Mutating a minibinder against FdhD

The target is the formate dehydrogenase family accessory protein FdhD from Lachnoclostridium sp. An196.

Target sequence: MIPARKTEAVPPFFCKREWIYTLADAFLQGMPLHRQTGATHSSFLMADGVILFRCEDIGRHNALDKAIGYGIRNGLDLKNAVLFTSGWIPTDMVMKTVLAGIPVLAGRSVPTKEAVELARKYRLTLIGKMKERGMVCYTGQNSFT

Starting binder: MIKEYELEEGVTLILFKESISIMLFTKEGIVMLSKEDDSLSNLGLDIKSKEEYFEYLKEKYGVELDEDKDFKIQ

Modelled complex:
């Protein structure tokens, strides 16, 4: 059941650090086109620590849209989801994540200043600079378990 | 560059101009079109293509989107 539309803050969600490391490891293993060309971006959709969908695209927004679209097409309850992007995070990505009801957006790279401000407004957990054992939490809840 | 249109109570059309995508939220479901590769994601609505999506918007809500002009619809 998709909630009625109203742009509201995402509800609280406590993301485990190990889930973020799982996403980082999945990206390090690479995607087929990225290993071959180096020119693609990846997006993953995770629920309850399990990556349900992986994709790559030359366009970072396209990759993100595919991952969100997977959740939409399969009727997933996205309130427990974590969305990953390998690219830079502008305001469009933040808003798409919020509108989809996804409480966490995690990126291999960095968000823009405007994206951070917008994520703070809607209480989105925004993570960037993901590495093998490191991350920066720009906004959202500080209570990783 | 995000434009939101309330087409009727509980029905919202959102245009993402920077990423060139179109989301429709209704009581029955959600449709998202990524215009860069014409991929479409749908829950609860029987819409299978970009052409069906635009036809649905026109027939159901009287909305006419042109790929060259959908960012200039007044």
């Amino acid at each position: 059941m998709i909630p009625a539309r109203k742009t509201e803050a995402v509800p609280p969600f406590f993301c485990k650090r190990e889930w973020i490391y799982t996403l980082a490891d999945a990206f390090l293993q690479g995607m087929p086109l990225h290993r071959q060309t180096g020119a693609t971006h990846s997006s993953f959709l995770m629920a309850d620590g399990v990556i349900l969908f992986r994709c790559e695209d030359i366009g970072r927004h396209n990759a993100l849209d595919k991952a969100i679209g997977y959740g939409i097409r399969n009727g997933l309850d996205l309130k427990n989801a974590v969305l990953f992007t390998s690219g830079w995070i502008p305001t469009d990505m933040v808003m798409k994540t919020v509108l989809a009801g996804i409480p966490v957006l995690a990126g291999r790279s960095v968000p823009t200043k405007e994206a951070v401000e917008l994520a703070r407004k809607y209480r989105l957990t925004l993570i960037g600079k993901m590495k093998e054992r490191g991350m920066v939490c720009y906004t959202g809840q500080n209570s990783f378990t | 560059m995000i434009k939101e249109y309330e087409l009727e109570e509980g029905v919202t059309l959102i245009l993402f101009k920077e990423s060139i995508s179109i989301m429709l939220f209704t009581k029955e479901g959600i449709v998202m079109l990524s215009k860069e590769d014409d991929s479409l994601s749908n829950l609860g609505l029987d819409i299978k293509s970009k052409e069906e999506y635009f036809e649905y918007l026109k027939e159901k809500y009287g909305v006419e989107l042109d790929e060259d002009k959908d960012f200039k619809i007044q």

Every structure here, and every gain, loss or lack of change in binding, is a computational estimate, not a measurement.

What happens with tyrosine in place of the binder's Ser19 and glutamine in place of Phe25? Ser19 hydrogen-bonds to the target's Asp92 and Lys96, while Phe25 lies against its Arg5 and Leu99.

Prediction: The mutant is less likely to bind, by the model, and has no reliable placement. Tyrosine may be too large for the serine's polar niche, and glutamine is a poor partner for leucine.

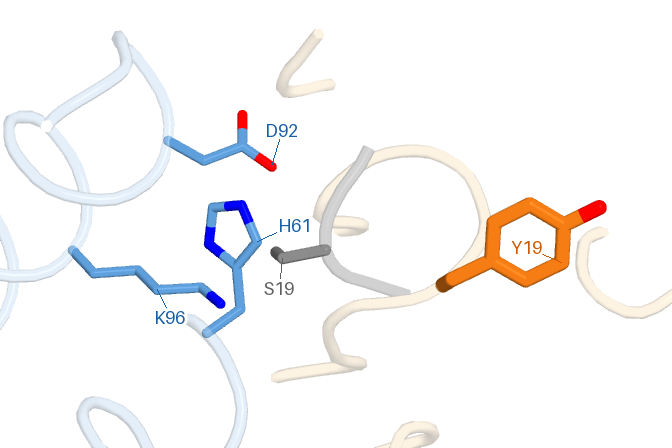
Tyrosine in place of Ser19 near the target's His61, Asp92 and Lys96, with the old side chain gray, the new one orange and target residues blue. Dashes in these pictures mark polar contacts in a single prediction; the discussion ignores those that don't recur across predictions.

How about methionine in place of Ile14, leucine in place of Met23 and aspartate in place of Met32? Ile14 touches the target's Leu99, Met23 grazes its Ile72, and Met32 rests on its Asp65, Ile68 and Ile72.

Prediction: Weaker binding is expected, with no clear docking position. Aspartate is a plausible culprit, since it would bring negative charge to two isoleucines and another aspartate.

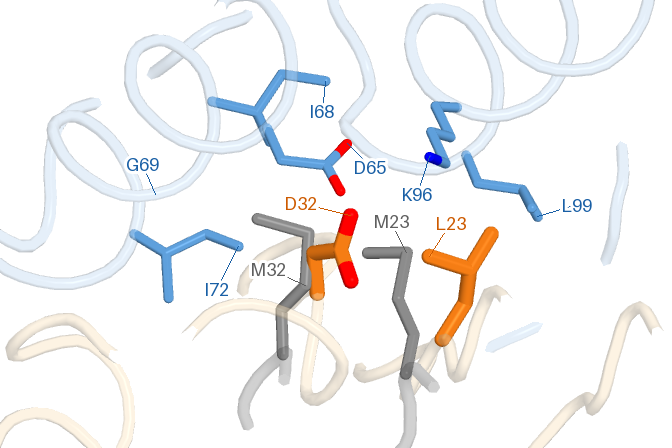
Aspartate in place of Met32 and leucine in place of Met23, with the target's Asp65, Ile68, Ile72 and Lys96.

Does the binder benefit from tyrosine in place of Phe16 and aspartate in place of Glu18? Phe16 covers the target's Asp92, Met95, Lys96 and Leu99, and Glu18 sits near the like-charged Asp92.

Prediction: This mutant is predicted to bind more weakly, and its position is uncertain. Tyrosine's hydroxyl may fit poorly on the largely greasy patch, while aspartate retains the unfavorable charge.

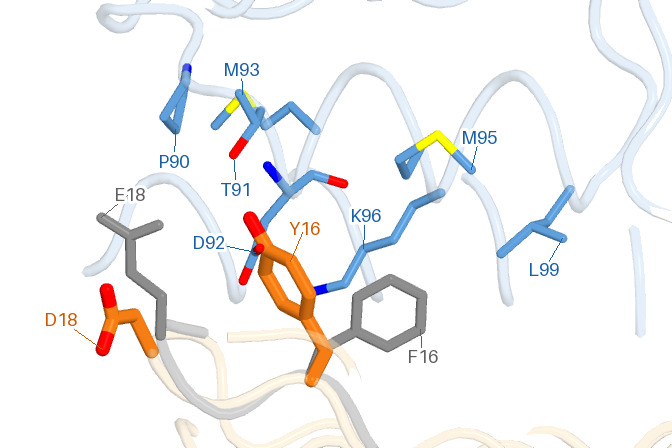
Tyrosine in place of Phe16 and aspartate in place of Glu18, near the target's Asp92, Met95, Lys96 and Leu99.

What about isoleucine in place of Leu15, and tyrosine in place of both Met32 and Lys35? Of these, only Met32 has steady contacts, with the target's Asp65, Ile68 and Ile72.

Prediction: Binding is less likely, by the model, and no trustworthy complex emerges. A rigid ring may not settle where flexible methionine does.

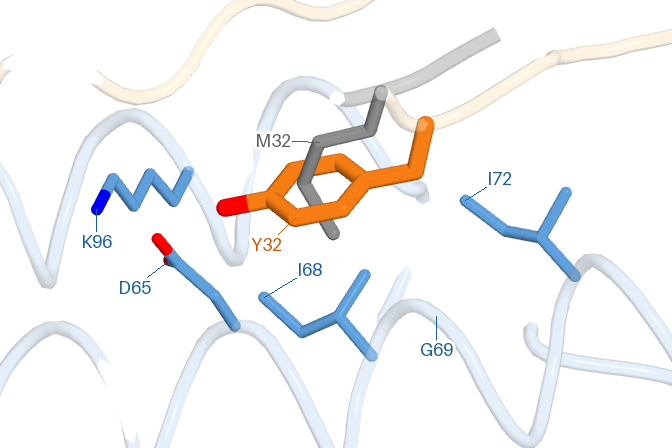
Tyrosine in place of Met32, with the target's Asp65, Ile68 and Ile72.

What comes of leucine in place of Glu4, tyrosine in place of Glu36 and phenylalanine in place of Ser41? These binder residues respectively brush the target's Thr7, touch its Asn62 and sit against its Gly69.

Prediction: The mutant is predicted to bind more weakly, without a dependable orientation. Glycine lets a partner come very close to a helix, so a ring at binder position 41 could hold the surfaces apart.

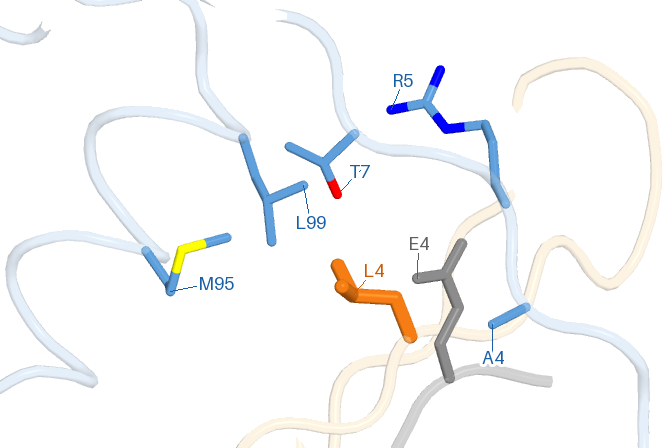
Leucine in place of Glu4, near the target's Ala4, Arg5 and Thr7.

How does the binder fare with methionine in place of Phe16 and tyrosine in place of Phe25? Both rings touch the target's Leu99, with Phe16 also reaching Met95 and its neighbors, and Phe25 reaching Arg5.

Prediction: The model finds binding less likely and cannot place the mutant with confidence. Losing the broad, flat face of Phe16 may be the cost, though the added hydroxyl could also matter.

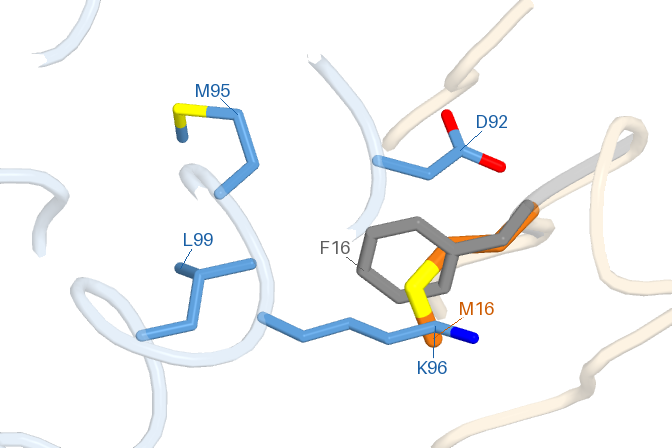
Methionine in place of Phe16, with the target's Asp92, Met95, Lys96 and Leu99.

And tyrosine in place of Phe16, paired with leucine in place of Asn42? Phe16 lies along the target helix from Asp92 to Leu99, whereas Asn42 only skims the target's Ile72 and Arg73.

Prediction: Binding is predicted to weaken, with the placement unresolved. Both mutants carrying Tyr16 lose ground, which casts suspicion on its hydroxyl without isolating it.

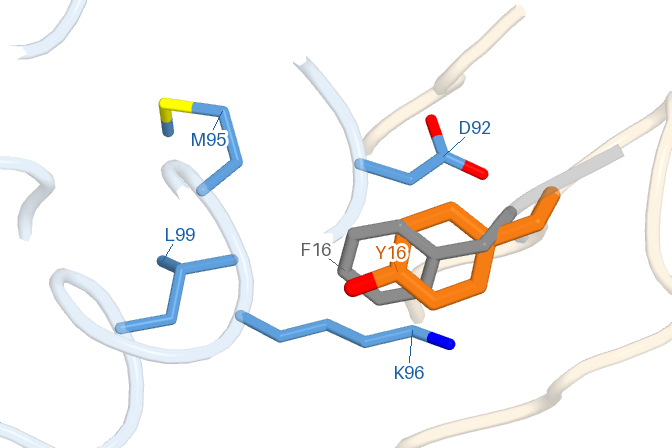
Tyrosine in place of Phe16, beside the target's Asp92, Met95, Lys96 and Leu99.

What follows from isoleucine in place of Phe25 and phenylalanine in place of Glu36? Phe25 contacts the target's Arg5 and Leu99, and Glu36 its Asn62.

Prediction: This mutant is predicted to bind more tightly, and it becomes the working design. Ile25 keeps the contact with the target's Leu99, Phe36 lies against its Asn62, and the binder's Ile2 now reaches its Thr91. A compact hydrocarbon may suit the leucine, and a ring offers the asparagine more surface, but their contributions cannot be separated.

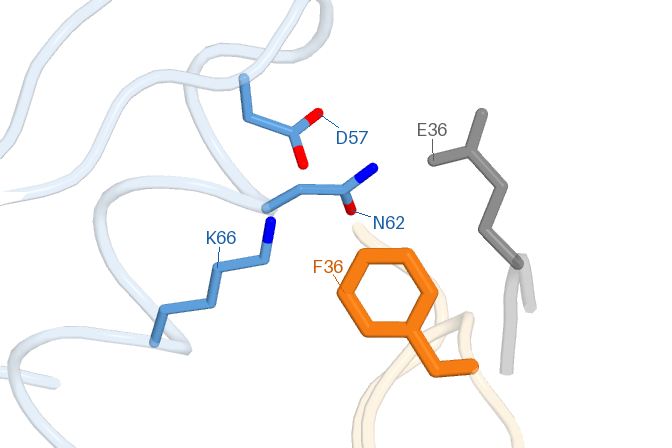
Phenylalanine in place of Glu36, near the target's Asp57, Asn62 and Lys66.

What is the effect of methionine in place of Ile14, phenylalanine in place of Lys35 and tyrosine in place of Ser39? Ile14 touches the target's Leu99, Lys35 grazes its Asn62, and Ser39 has no steady partner.

Prediction: The mutant is more likely to bind, by the model, and all three mutations join the working design. Tyr39 spreads over the target's Asp65, Lys66, Gly69 and Arg73 and hydrogen-bonds to the Lys66 backbone. The binder's Asp37 gains a salt bridge to that lysine, and its Leu40 a backbone hydrogen bond to the arginine. Tyr39 looks like the main contributor, since Met14 simply keeps the old contact and Phe35 makes no lasting one.

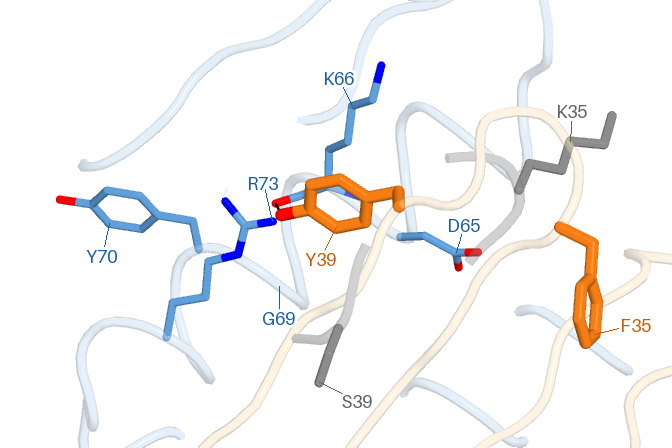
Tyrosine in place of Ser39 and phenylalanine in place of Lys35, with the target's Asp65, Lys66, Gly69 and Arg73.

What if aspartate goes in place of both Glu4 and Glu6, and serine in place of Phe36? Glu4 brushes the target's Thr7, Glu6 has no steady contact, and Phe36 rests on the target's Asn62.

Prediction: Much weaker binding is expected. The binder shifts, its Asp37 loses the salt bridge, and the new residues at most graze the target. Removing the ring may loosen that loop.

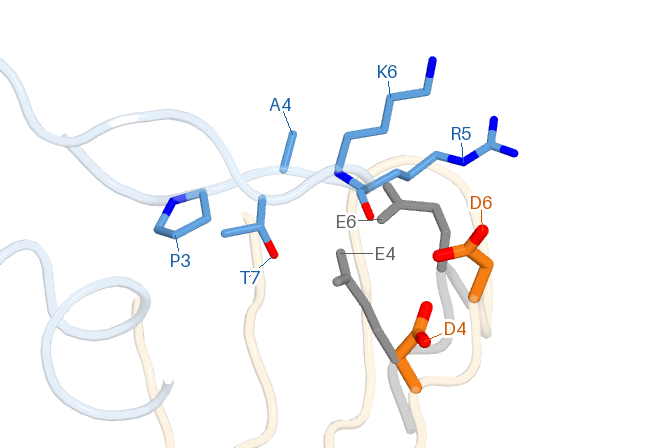
Aspartate in place of Glu4 and Glu6, near the target's Arg5, Lys6 and Thr7.

How do leucine in place of Ile2 and threonine in place of Ser19 compare? Ile2 touches the target's Thr91, Asp92 and Met95, while Ser19 meets its His61 and hydrogen-bonds to its Asp92 and Lys96.

Prediction: The mutant is far less likely to bind, by the model. The binder moves, and neither new residue holds a steady contact. Threonine keeps a hydroxyl, but its extra methyl may crowd a site that only fits serine.

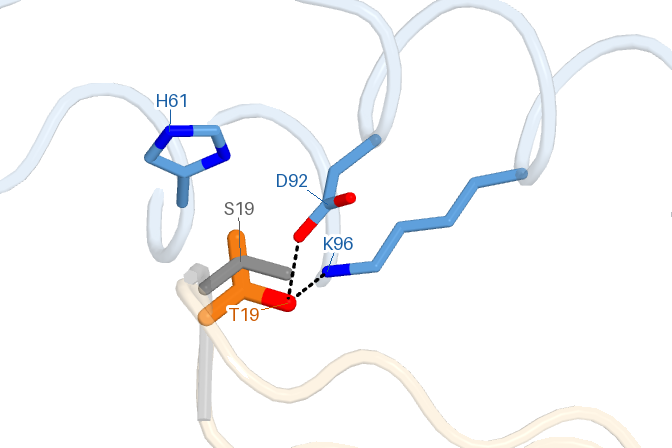
Threonine in place of Ser19, with the target's His61, Asp92 and Lys96.

What about glutamate in place of Phe36, serine in place of Tyr39 and isoleucine in place of Leu40? Phe36 touches the target's Asn62, Tyr39 spans its helix around Gly69, and the Leu40 backbone bonds to its Arg73.

Prediction: The mutant is predicted to bind much more weakly. Ser39 has no lasting contact, and Glu36 and Ile40 only skim the surface. Losing both rings probably strips away much of the grip on this helix.

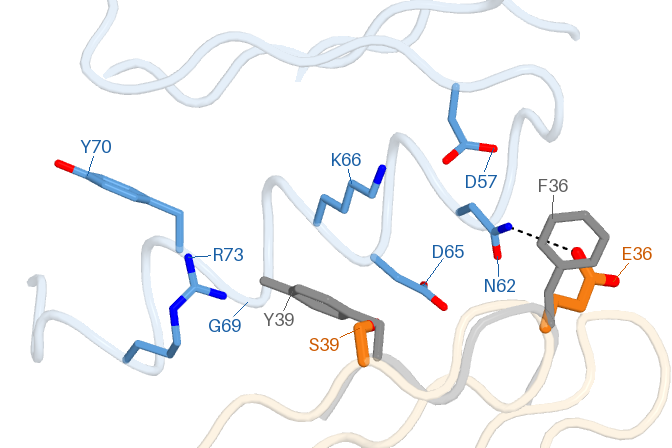
Serine in place of Tyr39 and glutamate in place of Phe36, near the target's Asn62, Lys66, Gly69 and Arg73.

What happens with leucine in place of Ile2 and glutamine in place of Phe36? Ile2 lies against the target's Thr91, Asp92 and Met95, and Phe36 against its Asn62.

Prediction: Binding is less likely, by the model. Leu2 misses the target's Thr91, and Gln36 hydrogen-bonds to its Asn62. That bond, which competes with water, apparently cannot make up for the lost packing.

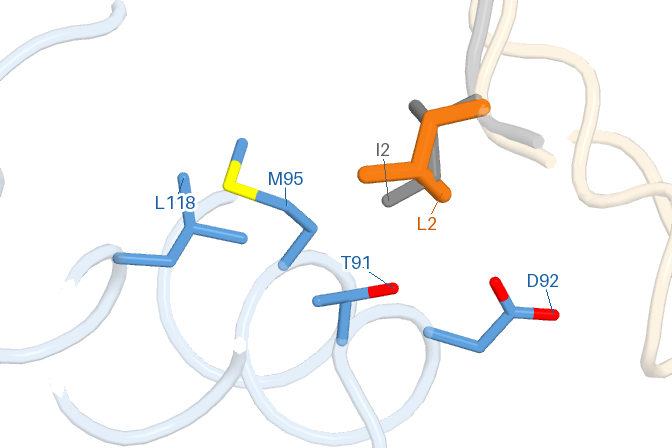
Leucine in place of Ile2, with the target's Thr91, Asp92 and Met95.

How does tyrosine in place of Ser34 work with serine in place of Phe36? Ser34 hydrogen-bonds to the target's Asp65, and Phe36 touches its Asn62.

Prediction: The model expects far weaker binding. Tyr34 lies on the target's Asp65 and Lys66 without the hydrogen bond, and Ser36 makes only glancing contact. The binder's Tyr39 loses both of those target residues, suggesting that the new ring competes for its space.

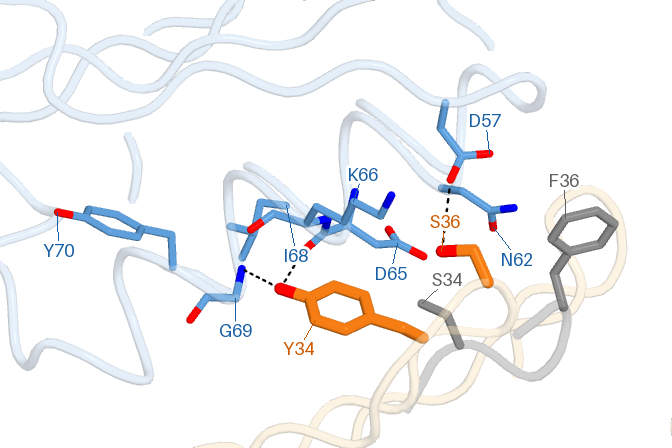
Tyrosine in place of Ser34 and serine in place of Phe36, near the target's Asn62, Asp65 and Lys66.

What do leucine in place of Phe16 and glutamate in place of Met32 do? Phe16 covers the target's Asp92, Met95 and Lys96, and Met32 its Asp65, Ile68 and Ile72.

Prediction: This mutant is predicted to bind more weakly, in a different orientation. Leu16 moves to the target's Thr91 and Glu114, while Glu32 hydrogen-bonds to Thr91 and the Asp92 backbone, close to that aspartate's like charge. The original arrangement probably depends on one or both of the replaced hydrophobic residues.

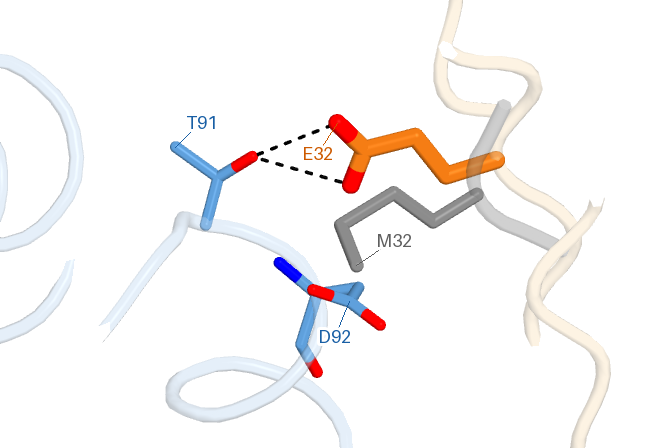
Glutamate in place of Met32, with the target's Thr91 and Asp92.

What about asparagine in place of Glu6 and phenylalanine in place of Leu7? Neither binder residue has a steady contact with the target.

Prediction: Tighter binding is predicted, and both mutations enter the working design. Asn6 lies against the target's Arg5 and Lys6 and hydrogen-bonds to the Arg5 backbone, while Phe7 only brushes that arginine. The binder's Met14 also gains the target's Thr7 and Met95. An amide can donate a hydrogen bond where a carboxylate cannot, which may help secure this target loop.

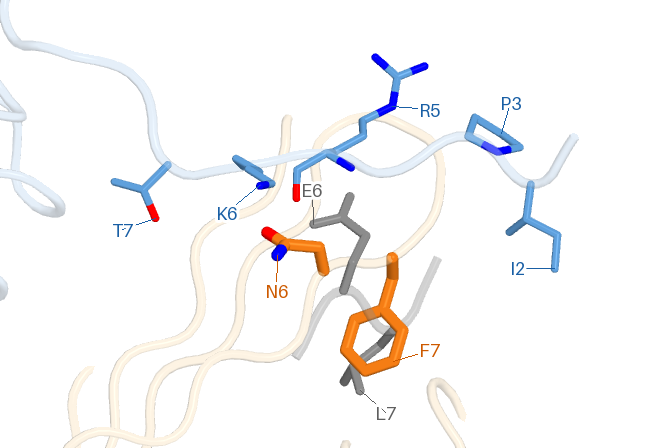
Asparagine in place of Glu6 and phenylalanine in place of Leu7, near the target's Arg5, Lys6 and Thr7.

What results from leucine in place of Met23 and serine in place of Tyr39? Met23 now rests on the target's Lys96, Leu99 and Ala100, and Tyr39 on its Lys66, Gly69 and Arg73.

Prediction: The mutant is much less likely to bind, by the model, and has no convincing placement. Serine cannot cover the tyrosine's footprint, and branched leucine may fit less well than methionine.

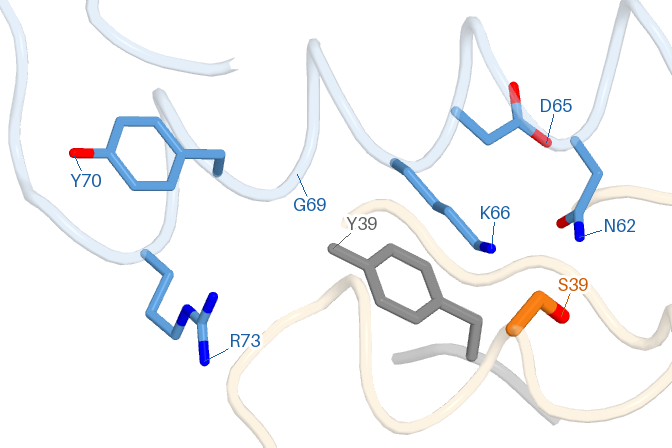
Serine in place of Tyr39, with the target's Lys66, Gly69 and Arg73.

How about glutamine in place of Phe16, tryptophan in place of Met23 and glutamate in place of Ser41? Phe16 and Met23 share the target's Lys96 and Leu99, while Ser41 sits against its Gly69 and Ile72.

Prediction: Far weaker binding is expected, and the model settles on no clear complex. Added polarity at binder position 16, bulk at 23 and charge at 41 could each disturb close packing.

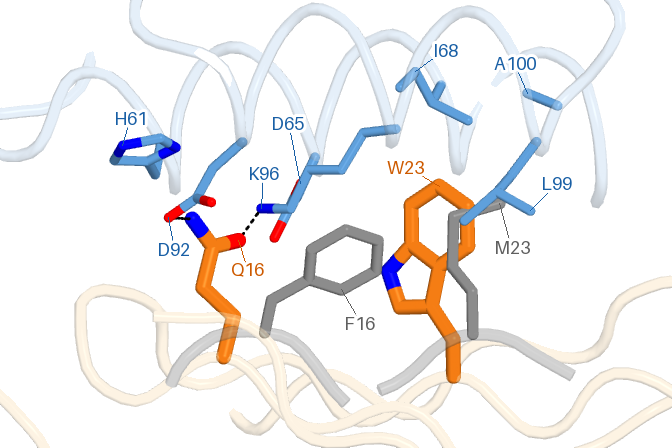
Glutamine in place of Phe16 and tryptophan in place of Met23, near the target's Asp92, Lys96, Leu99 and Ala100.

What happens with serine in place of Tyr39 and aspartate in place of Ser41? Tyr39 touches the target's Lys66, Gly69 and Arg73, and Ser41 its Gly69 and Ile72.

Prediction: The mutant is predicted to bind much more weakly. Asp41 forms a salt bridge with the target's Arg73, but Ser39 holds nothing steadily, and several contacts with the target's Arg5 and Thr7 disappear. The ion pair seems a poor trade for the ring.

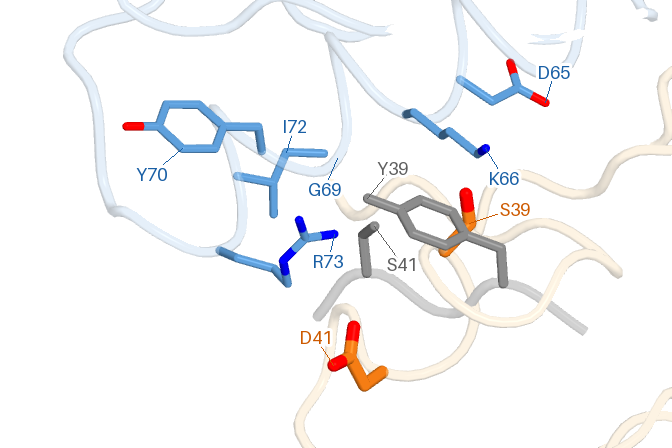
Serine in place of Tyr39 and aspartate in place of Ser41, with the target's Lys66, Gly69, Ile72 and Arg73.

The best design overall carries Asn6, Phe7, Met14, Ile25, Phe35, Phe36 and Tyr39. It has a confidently modelled interface and is predicted to bind far more tightly than the starting binder.

Final binder: MIKEYNFEEGVTLMLFKESISIMLITKEGIVMLSFFDDYLSNLGLDIKSKEEYFEYLKEKYGVELDEDKDFKIQ

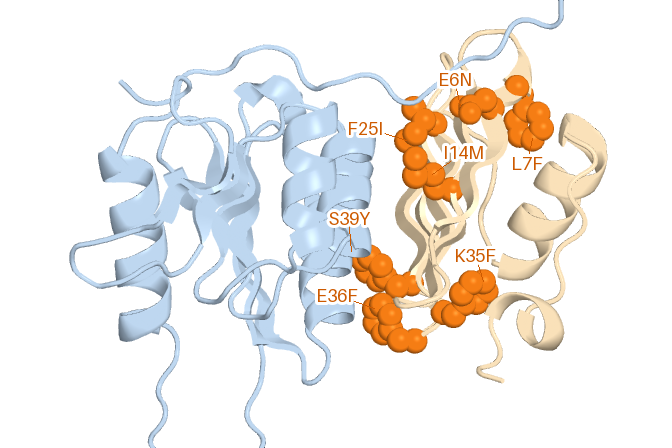
The whole final complex, with the target pale blue, the binder pale orange and side chains that differ from the start as orange spheres.

The predictions favor a binder that covers two target helices and the loop near the target's N-terminus, although mutations always come in groups, so each preference is an inference. The helix bearing Met95 and Leu99 takes hydrophobic side chains: the binder's Ile2, Met14, Phe16, Met23 and Ile25. The binder's small Ser19 supplies hydrogen bonds to that helix's Asp92 and Lys96.

On the other helix, the model favors the binder's Met32 against Ile68 and Ile72, with Ile30 and Leu43 also touching Ile72. It prefers rings at binder positions 36 and 39, over the target's Asn62 and Gly69 respectively, and small serines at 34 and 41. The target's loop suits hydrogen-bonding partners such as the binder's Glu4 and Asn6.

The predictions argue against replacing the binder's Phe16, enlarging its Ser19, Ser34 or Ser41, putting an acid at its position 32, or trading its Phe36 and Tyr39 rings for smaller polar side chains, even when a new hydrogen bond or salt bridge comes with the change.